Side-chain changes in a nanobody designed against ParE

The nanobody covers a largely helical surface of ParE, together with a short stretch of strand near the start of the chain. The target is the plasmid stabilization system protein ParE from Opitutaceae, and this surface mixes hydrophobic side chains with charged ones. All structures and effects on binding described here come from computation rather than measurement.

Target sequence: MKASFNRLAEAELIAAARYLQTEAGLGREFLNEYQAWEGRTRRFPASCPEIAPGVRCGFLKRFKYHVTYTIRGDTLRILYVRSARQAPLRNLLRG

Starting nanobody sequence: QVQLQESGGGLVQPGGSLRLSCAASGTDIKFSAMGWYRQAPGKERELVASITIISRTEYAESVEGRFTISRDNVKNTLYLQMNSLKPEDTAMYYCRDGINGSWGQGTQVTVSS

In silico complex, binder last:
Amino acid sequence: MKASFNRLAEAELIAAARYLQTEAGLGREFLNEYQAWEGRTRRFPASCPEIAPGVRCGFLKRFKYHVTYTIRGDTLRILYVRSARQAPLRNLLRG
Amino acid sequence: QVQLQESGGGLVQPGGSLRLSCAASGTDIKFSAMGWYRQAPGKERELVASITIISRTEYAESVEGRFTISRDNVKNTLYLQMNSLKPEDTAMYYCRDGINGSWGQGTQVTVSS
Repeated sequence: MKASFNRLAEAELIAAARYLQTEAGLGREFLNEYQAWEGRTRRFPASCPEIAPGVRCGFLKRFKYHVTYTIRGDTLRILYVRSARQAPLRNLLRG
Repeated sequence: QVQLQESGGGLVQPGGSLRLSCAASGTDIKFSAMGWYRQAPGKERELVASITIISRTEYAESVEGRFTISRDNVKNTLYLQMNSLKPEDTAMYYCRDGINGSWGQGTQVTVSS
């Protein structure tokens, strides 16, 4: 299945990678974990738990990030990329 | 301050090839989403190709299979390899940094006999 980003989710992934590069030199390692997670999730899109109807949330264990997505036909649509230290999402308004 | 400088445009015959370059400063392109756009006279600017921070590429249908976007993170430079050029590819080509919304000044590509 294909993957695509909501524009704000892509900005969040970039900001996370830049933050981790600046703070720890680990920007590439973060992106590698994201890519591995996305690859697995594209093969098994229903494997991550639902947090709202049709909205699922995966977890990047090493860097402690949540990746929120929906499934649109043959596309994994990435909606959010957020640190686990951020406050929980209250409104899931992205498409 | 982000600056993007395109180069590599020119006049080429149909079927020819060009490689466009976009030298970036004030931003690190390995941690950015980058794109090439084009604008022909009297038309709207359109996305040609994009590359995500994880190097996933997307292409306009009209150029898929003929154009290749890439980047060199050491030189901080974005590329567009354009093969099998057609007169319809004639346009001003612009580089864009999707994070800052910055545009380059553009480089002209003209495909003509």

Residues are numbered sequentially along each chain, without an antibody numbering scheme. In the starting model, all three binding loops reach the target. Binder F31 in CDR1 lies against the helices. In CDR2, binder I53 also meets the helices, while I54 and R56 reach the strand and the helix beside it. Binder I99 in CDR3 touches target A11 and I14. Each variant is made from the running best and compared with it.

The first variant, I54T in CDR2, has much weaker predicted binding. Binder I54 rests against the aromatic rings of target F5 and Y34, whereas the threonine variant cannot be placed reliably on the target. Threonine keeps the branched shape but is smaller and carries a hydroxyl, which is probably a poor match for these nonpolar surfaces. The starting design remains the running best.

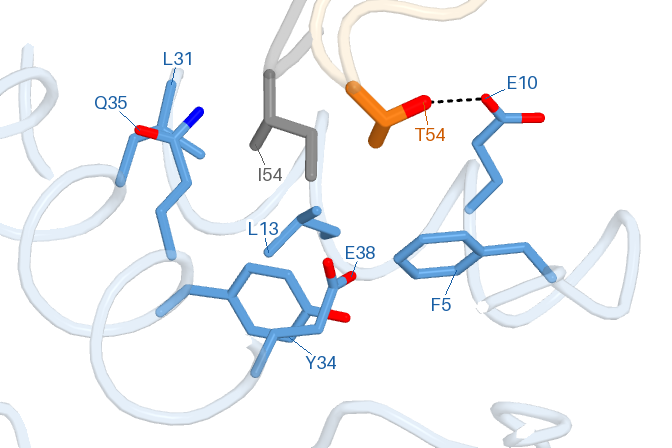
The I54T change near target F5 and Y34, with the old side chain in gray, the new one in orange and target residues in blue. Here and below, any dashes link polar atoms that lie close in one sampled model; a bond that most other predictions lack is treated as absent in the text.

With F31E in CDR1, predicted binding is also much weaker, and the change is dropped. The ring of binder F31 fits among target A17, R18, Q21, G27 and L31, and its backbone forms a hydrogen bond with R18. The glutamate variant has no dependable bound position. Although R18 offers an opposite charge, this site appears to need a broad hydrophobic group.

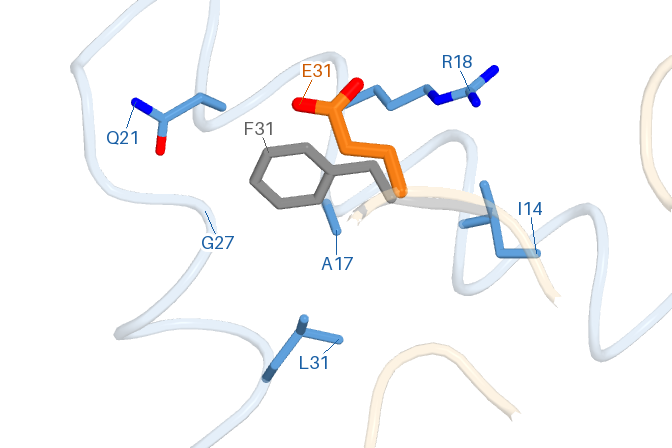
F31E laid onto the earlier design's pose, with target A17, R18, Q21, G27 and L31.

I29V, also in CDR1, makes predicted binding stronger and gives a new running best. Neither isoleucine nor valine holds a steady contact with the target here. However, binder S32 gains a hydrogen bond to target R18, which suggests that the smaller side chain acts indirectly by letting the loop settle differently.

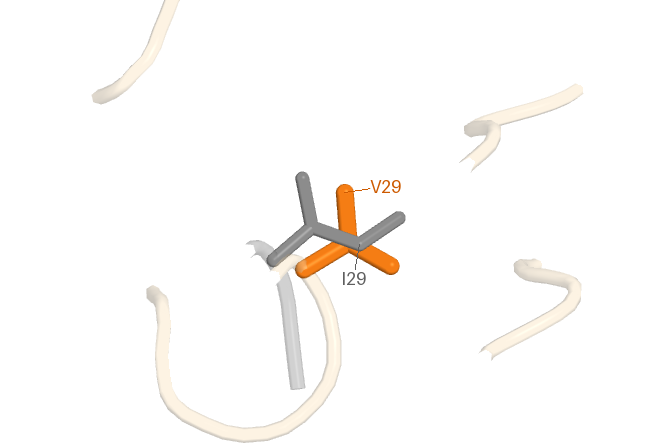
The I29V change, with no target residue close enough to be drawn.

Predicted binding becomes much weaker with R56T in CDR2. Binder R56 touches target A3 and forms a salt bridge with E38, although it also lies near the like charge of R42. With threonine, the arrangement of the complex is uncertain. A short, neutral side chain cannot replace the salt bridge, and this loss seems to outweigh any relief from repulsion. Arginine is kept.

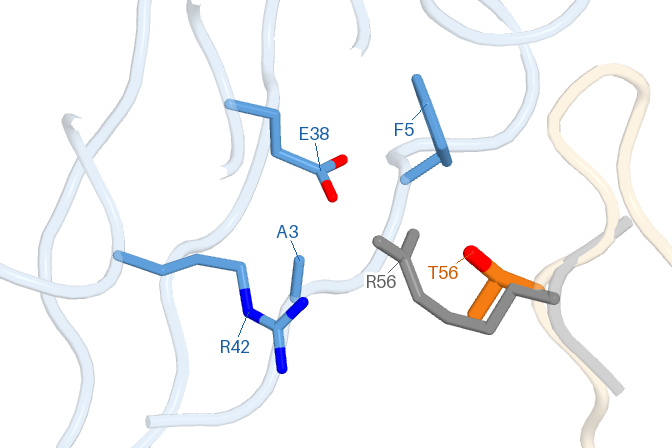
The R56T change beside target A3, F5, E38 and R42.

The CDR2 change I53M gives much weaker predicted binding as well, so it is not carried forward. Binder I53 nestles against target L13, I14 and L31, a cluster of aliphatic side chains. Methionine is also hydrophobic, yet the variant finds no well-defined position. Its longer, more flexible chain may fit the cluster less well than a compact, branched one.

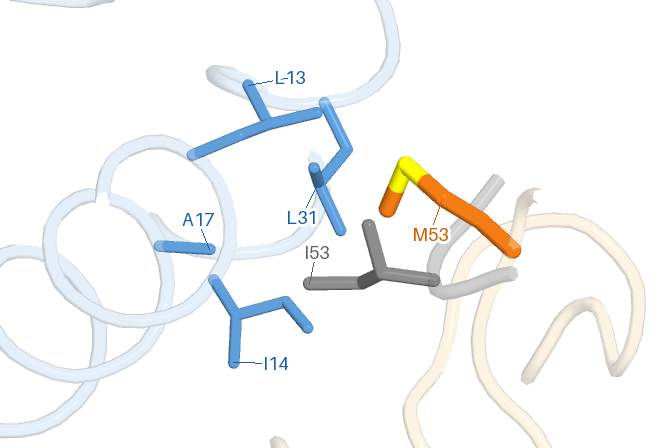
The I53M change among target L13, I14, A17 and L31.

For S32E in CDR1, predicted binding is much weaker. Binder S32 makes a hydrogen bond to target R18, and glutamate could in principle turn this into a salt bridge. Instead, the model gives no trustworthy placement, perhaps because the larger, charged side chain does not fit where serine sits. Serine stays.

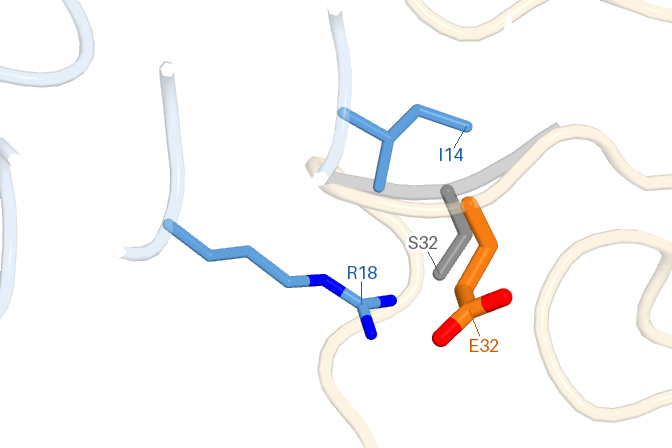
S32E laid onto the earlier design's pose, with target I14 and R18.

T27D, another CDR1 change, likewise leaves predicted binding much weaker and is set aside. Binder T27 also forms a hydrogen bond with target R18, and the aspartate variant has no reliable bound arrangement. The original contact does not explain so large an effect, but a nearby arginine evidently does not guarantee a benefit from an acidic residue.

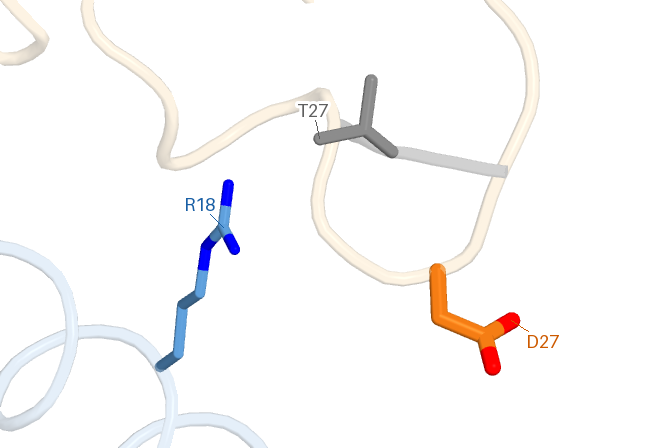
T27D laid onto the earlier design's pose, with target R18.

With I54V, predicted binding is stronger, and this variant, which also carries I29V, becomes the running best. Binder V54 touches target F5, Y34 and Q35, just as isoleucine does in the preceding design, and the backbone of binder I53 gains a hydrogen bond to target E10. The smaller side chain may let CDR2 sit closer. Valine and threonine are nearly the same size, so their opposite outcomes point to a need for nonpolar character, although they are tested in slightly different backgrounds.

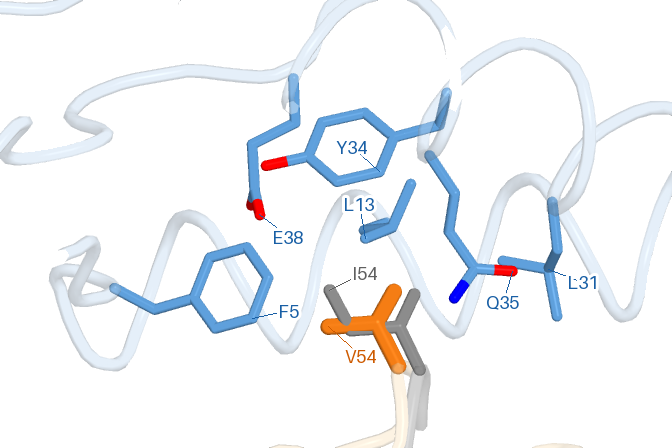
The I54V change beside target F5, Y34 and Q35.

At the same position, V54P makes predicted binding much weaker. Valine's contacts with target F5, Y34 and Q35 give way to an uncertain placement of the binder. Proline is nonpolar, but its ring restricts the backbone and removes the amide hydrogen, which may distort the loop. Valine is retained.

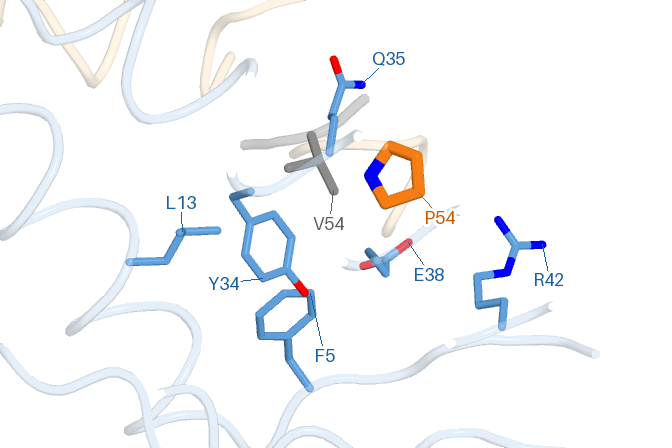
The V54P change with target F5, Y34, Q35 and E38.

The S32D variant has much weaker predicted binding and is discarded. In place of serine's hydrogen bond to target R18, aspartate only grazes target I14, and binder I99 loses its contact with target A11. Even the shorter acidic side chain fails to pair with the arginine, and a charge beside hydrophobic I14 is probably unfavorable.

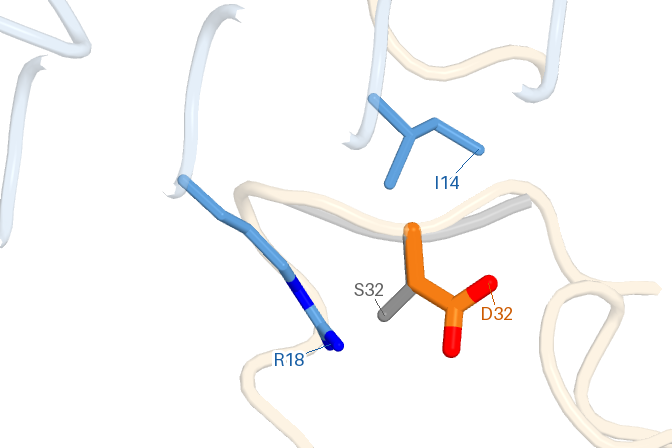
The S32D change near target I14 and R18.

D97P in CDR3 leaves predicted binding about the same. Neither the aspartate nor the proline has a lasting contact with the target, which is consistent with a position that tolerates a change in both charge and flexibility. The running best keeps D97.

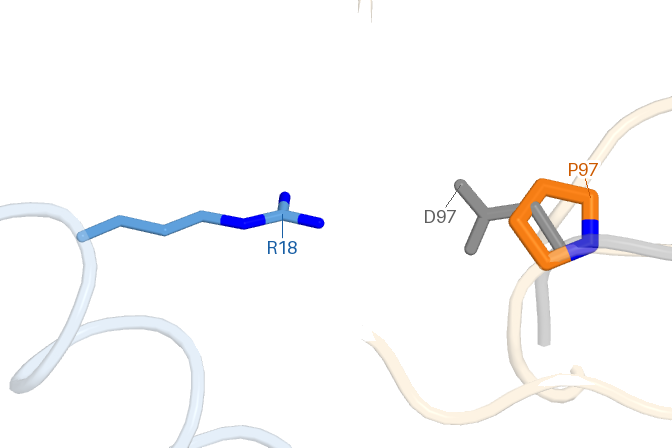
The D97P change with target R18.

Predicted binding is stronger with K30E in CDR1. Binder K30 places a positive charge close to target R28, whereas E30 forms a salt bridge with it. Replacing repulsion with attraction is the likely source of the gain. The change joins I29V and I54V in the running best.

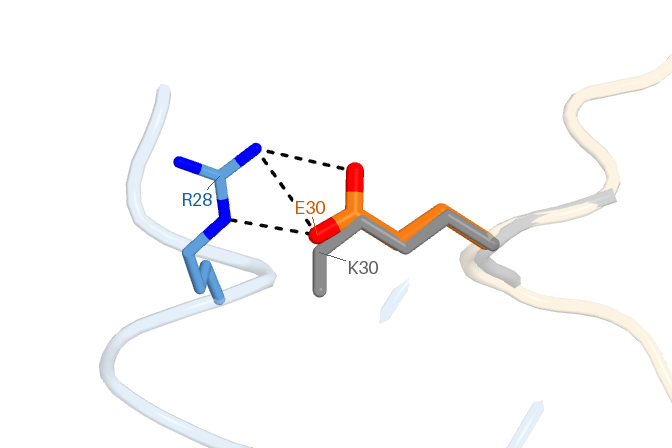
The K30E change beside target R28.

I53V gives much weaker predicted binding, and the running best is unchanged. Binder V53 still touches target L13, I14 and L31, but lacks isoleucine's contact with E10 and the backbone hydrogen bond to that residue. Binder T27 and S32 both lose their hydrogen bonds to target R18, and binder R56 takes up a contact with target F5 as T52 loses one. These scattered differences suggest that removing a single methyl group shifts how the whole binder sits.

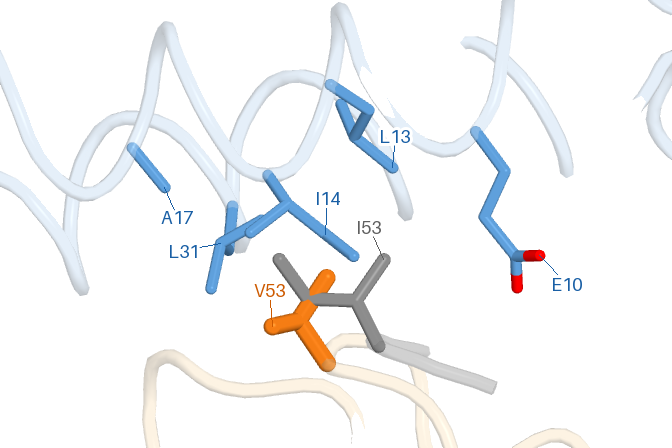
The I53V change among target E10, L13, I14 and L31.

The combination I53V/S55D/G98E makes predicted binding stronger, and all three changes enter the running best. This time binder V53 keeps the backbone hydrogen bond to target E10 as well as the contacts with L13, I14 and L31. Binder E30 now also lies against target R28, while the hydrogen bond from binder T27 to target R18 is lost. Positions 55 in CDR2 and 98 in CDR3 have no steady target contact before or after. Because I53V alone is unfavorable, the other two changes appear to compensate for it, possibly through loop shape or overall charge. Their separate contributions are unknown, and direct contacts do not explain the reversal.

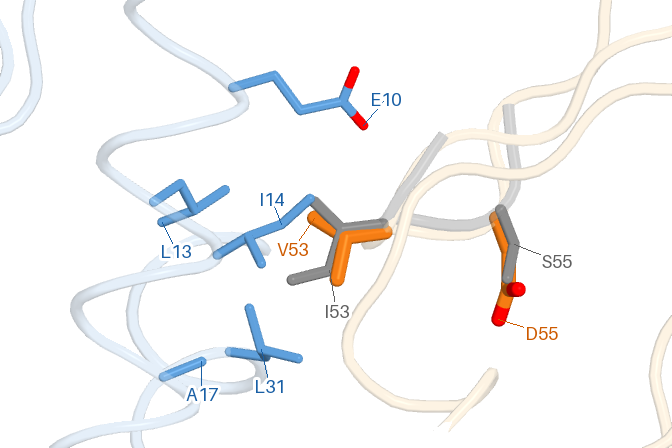
The I53V and S55D changes with target E10, L13, I14 and L31.

With S32Y, predicted binding is much weaker. Tyrosine preserves a hydrogen bond to target R18 and also lies against that arginine. However, the backbone hydrogen bonds from binder F31 to target R18 and from binder V53 to target E10 both disappear. The bulky ring seems to gain local contact at the expense of the fit of both loops, and the change is not kept.

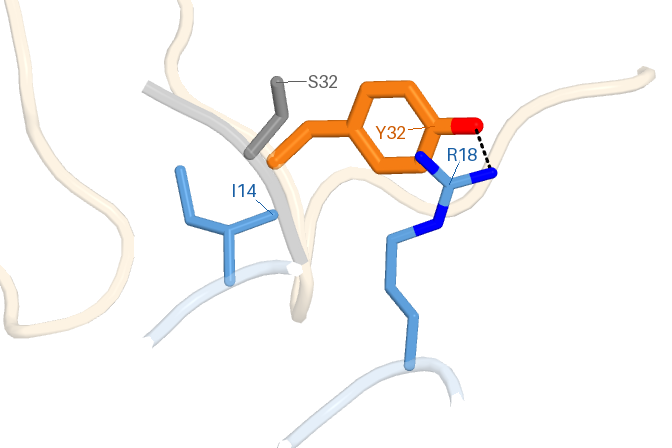
The S32Y change near target I14 and R18.

S32V also results in much weaker predicted binding. Valine has no hydroxyl for the hydrogen bond and only brushes target R18. Binder F31 loses contact with target A17, binder T52 loses target F5, and the backbone of binder V53 no longer bonds to target E10. Taken together, the variants at position 32 suggest that serine suits it by being both small and able to form a hydrogen bond, and it stays in the running best.

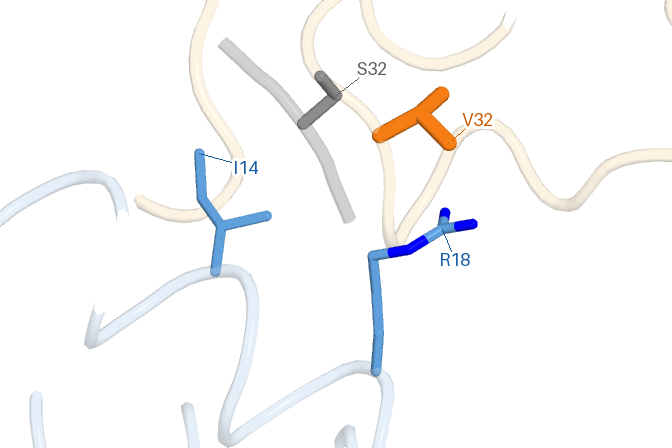
The S32V change near target I14 and R18.

Predicted binding is much weaker with V53G, which is not adopted. Glycine gives up valine's contacts with target L13, I14 and L31, and its backbone bonds to target R28 instead of E10. Binder T52 and V54 leave target F5 and meet I14 and L13, respectively. Binder F31 picks up target R28, and binder S32 loses its bond to target R18. Without a side chain in the hydrophobic cluster, the binder appears to slide across the surface.

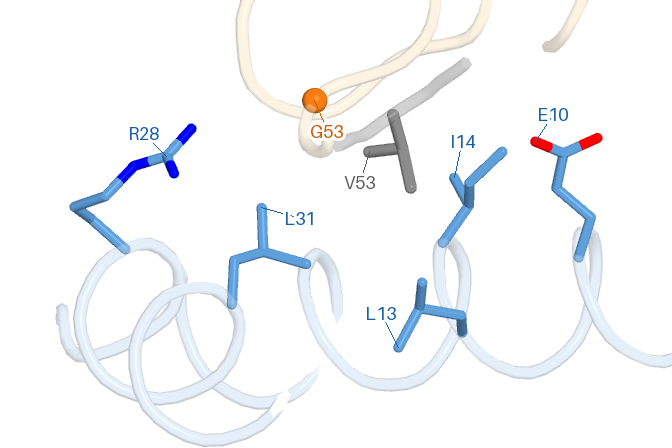
The V53G change with target E10, L13, I14, R28 and L31.

The overall best design carries I29V/K30E/I53V/I54V/S55D/G98E. Its predicted binding is much stronger than that of the starting design, and its interface is modelled with confidence.

Final nanobody sequence: QVQLQESGGGLVQPGGSLRLSCAASGTDVEFSAMGWYRQAPGKERELVASITVVDRTEYAESVEGRFTISRDNVKNTLYLQMNSLKPEDTAMYYCRDEINGSWGQGTQVTVSS

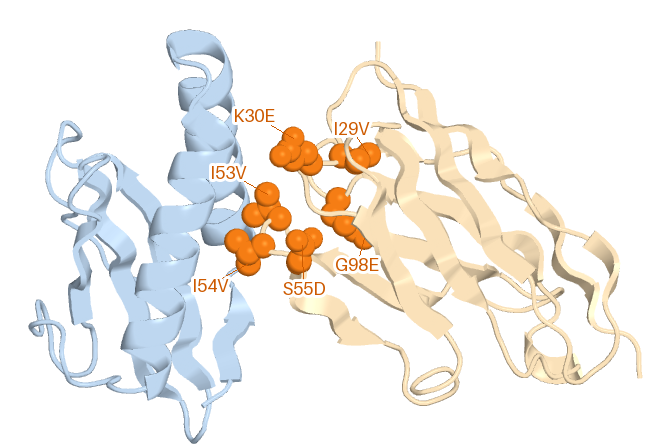
The whole final complex, with the target in pale blue, the binder in pale orange and the side chains that differ from the start as orange spheres.

On this surface of ParE, the predictions favor a closely fitted hydrophobic center. Binder position 31 suits an aromatic ring between target A17, R18, Q21, G27 and L31. Position 53 suits a branched aliphatic side chain against target L13, I14 and L31, with its backbone bonded to E10. Isoleucine serves there, and valine is favored only in the company of S55D/G98E. Position 54 prefers valine against target F5, Y34 and Q35. Binder T52 adds contact with target F5 and E10, and binder I99 with target I14.

Around this center, the predictions favor glutamate at binder position 30 opposite target R28, serine at 32 for target R18, and arginine at 56 for target E38 and the backbone of A3. Valine at 29 appears to help indirectly. They disfavor threonine or proline at 54, methionine or glycine at 53, loss of the arginine at 56, and anything tested that is larger than serine at 32. They also disfavor acidic side chains at 27, 31 and 32, close as these are to target R18, so an opposite charge appears to help only where the side chain also fits.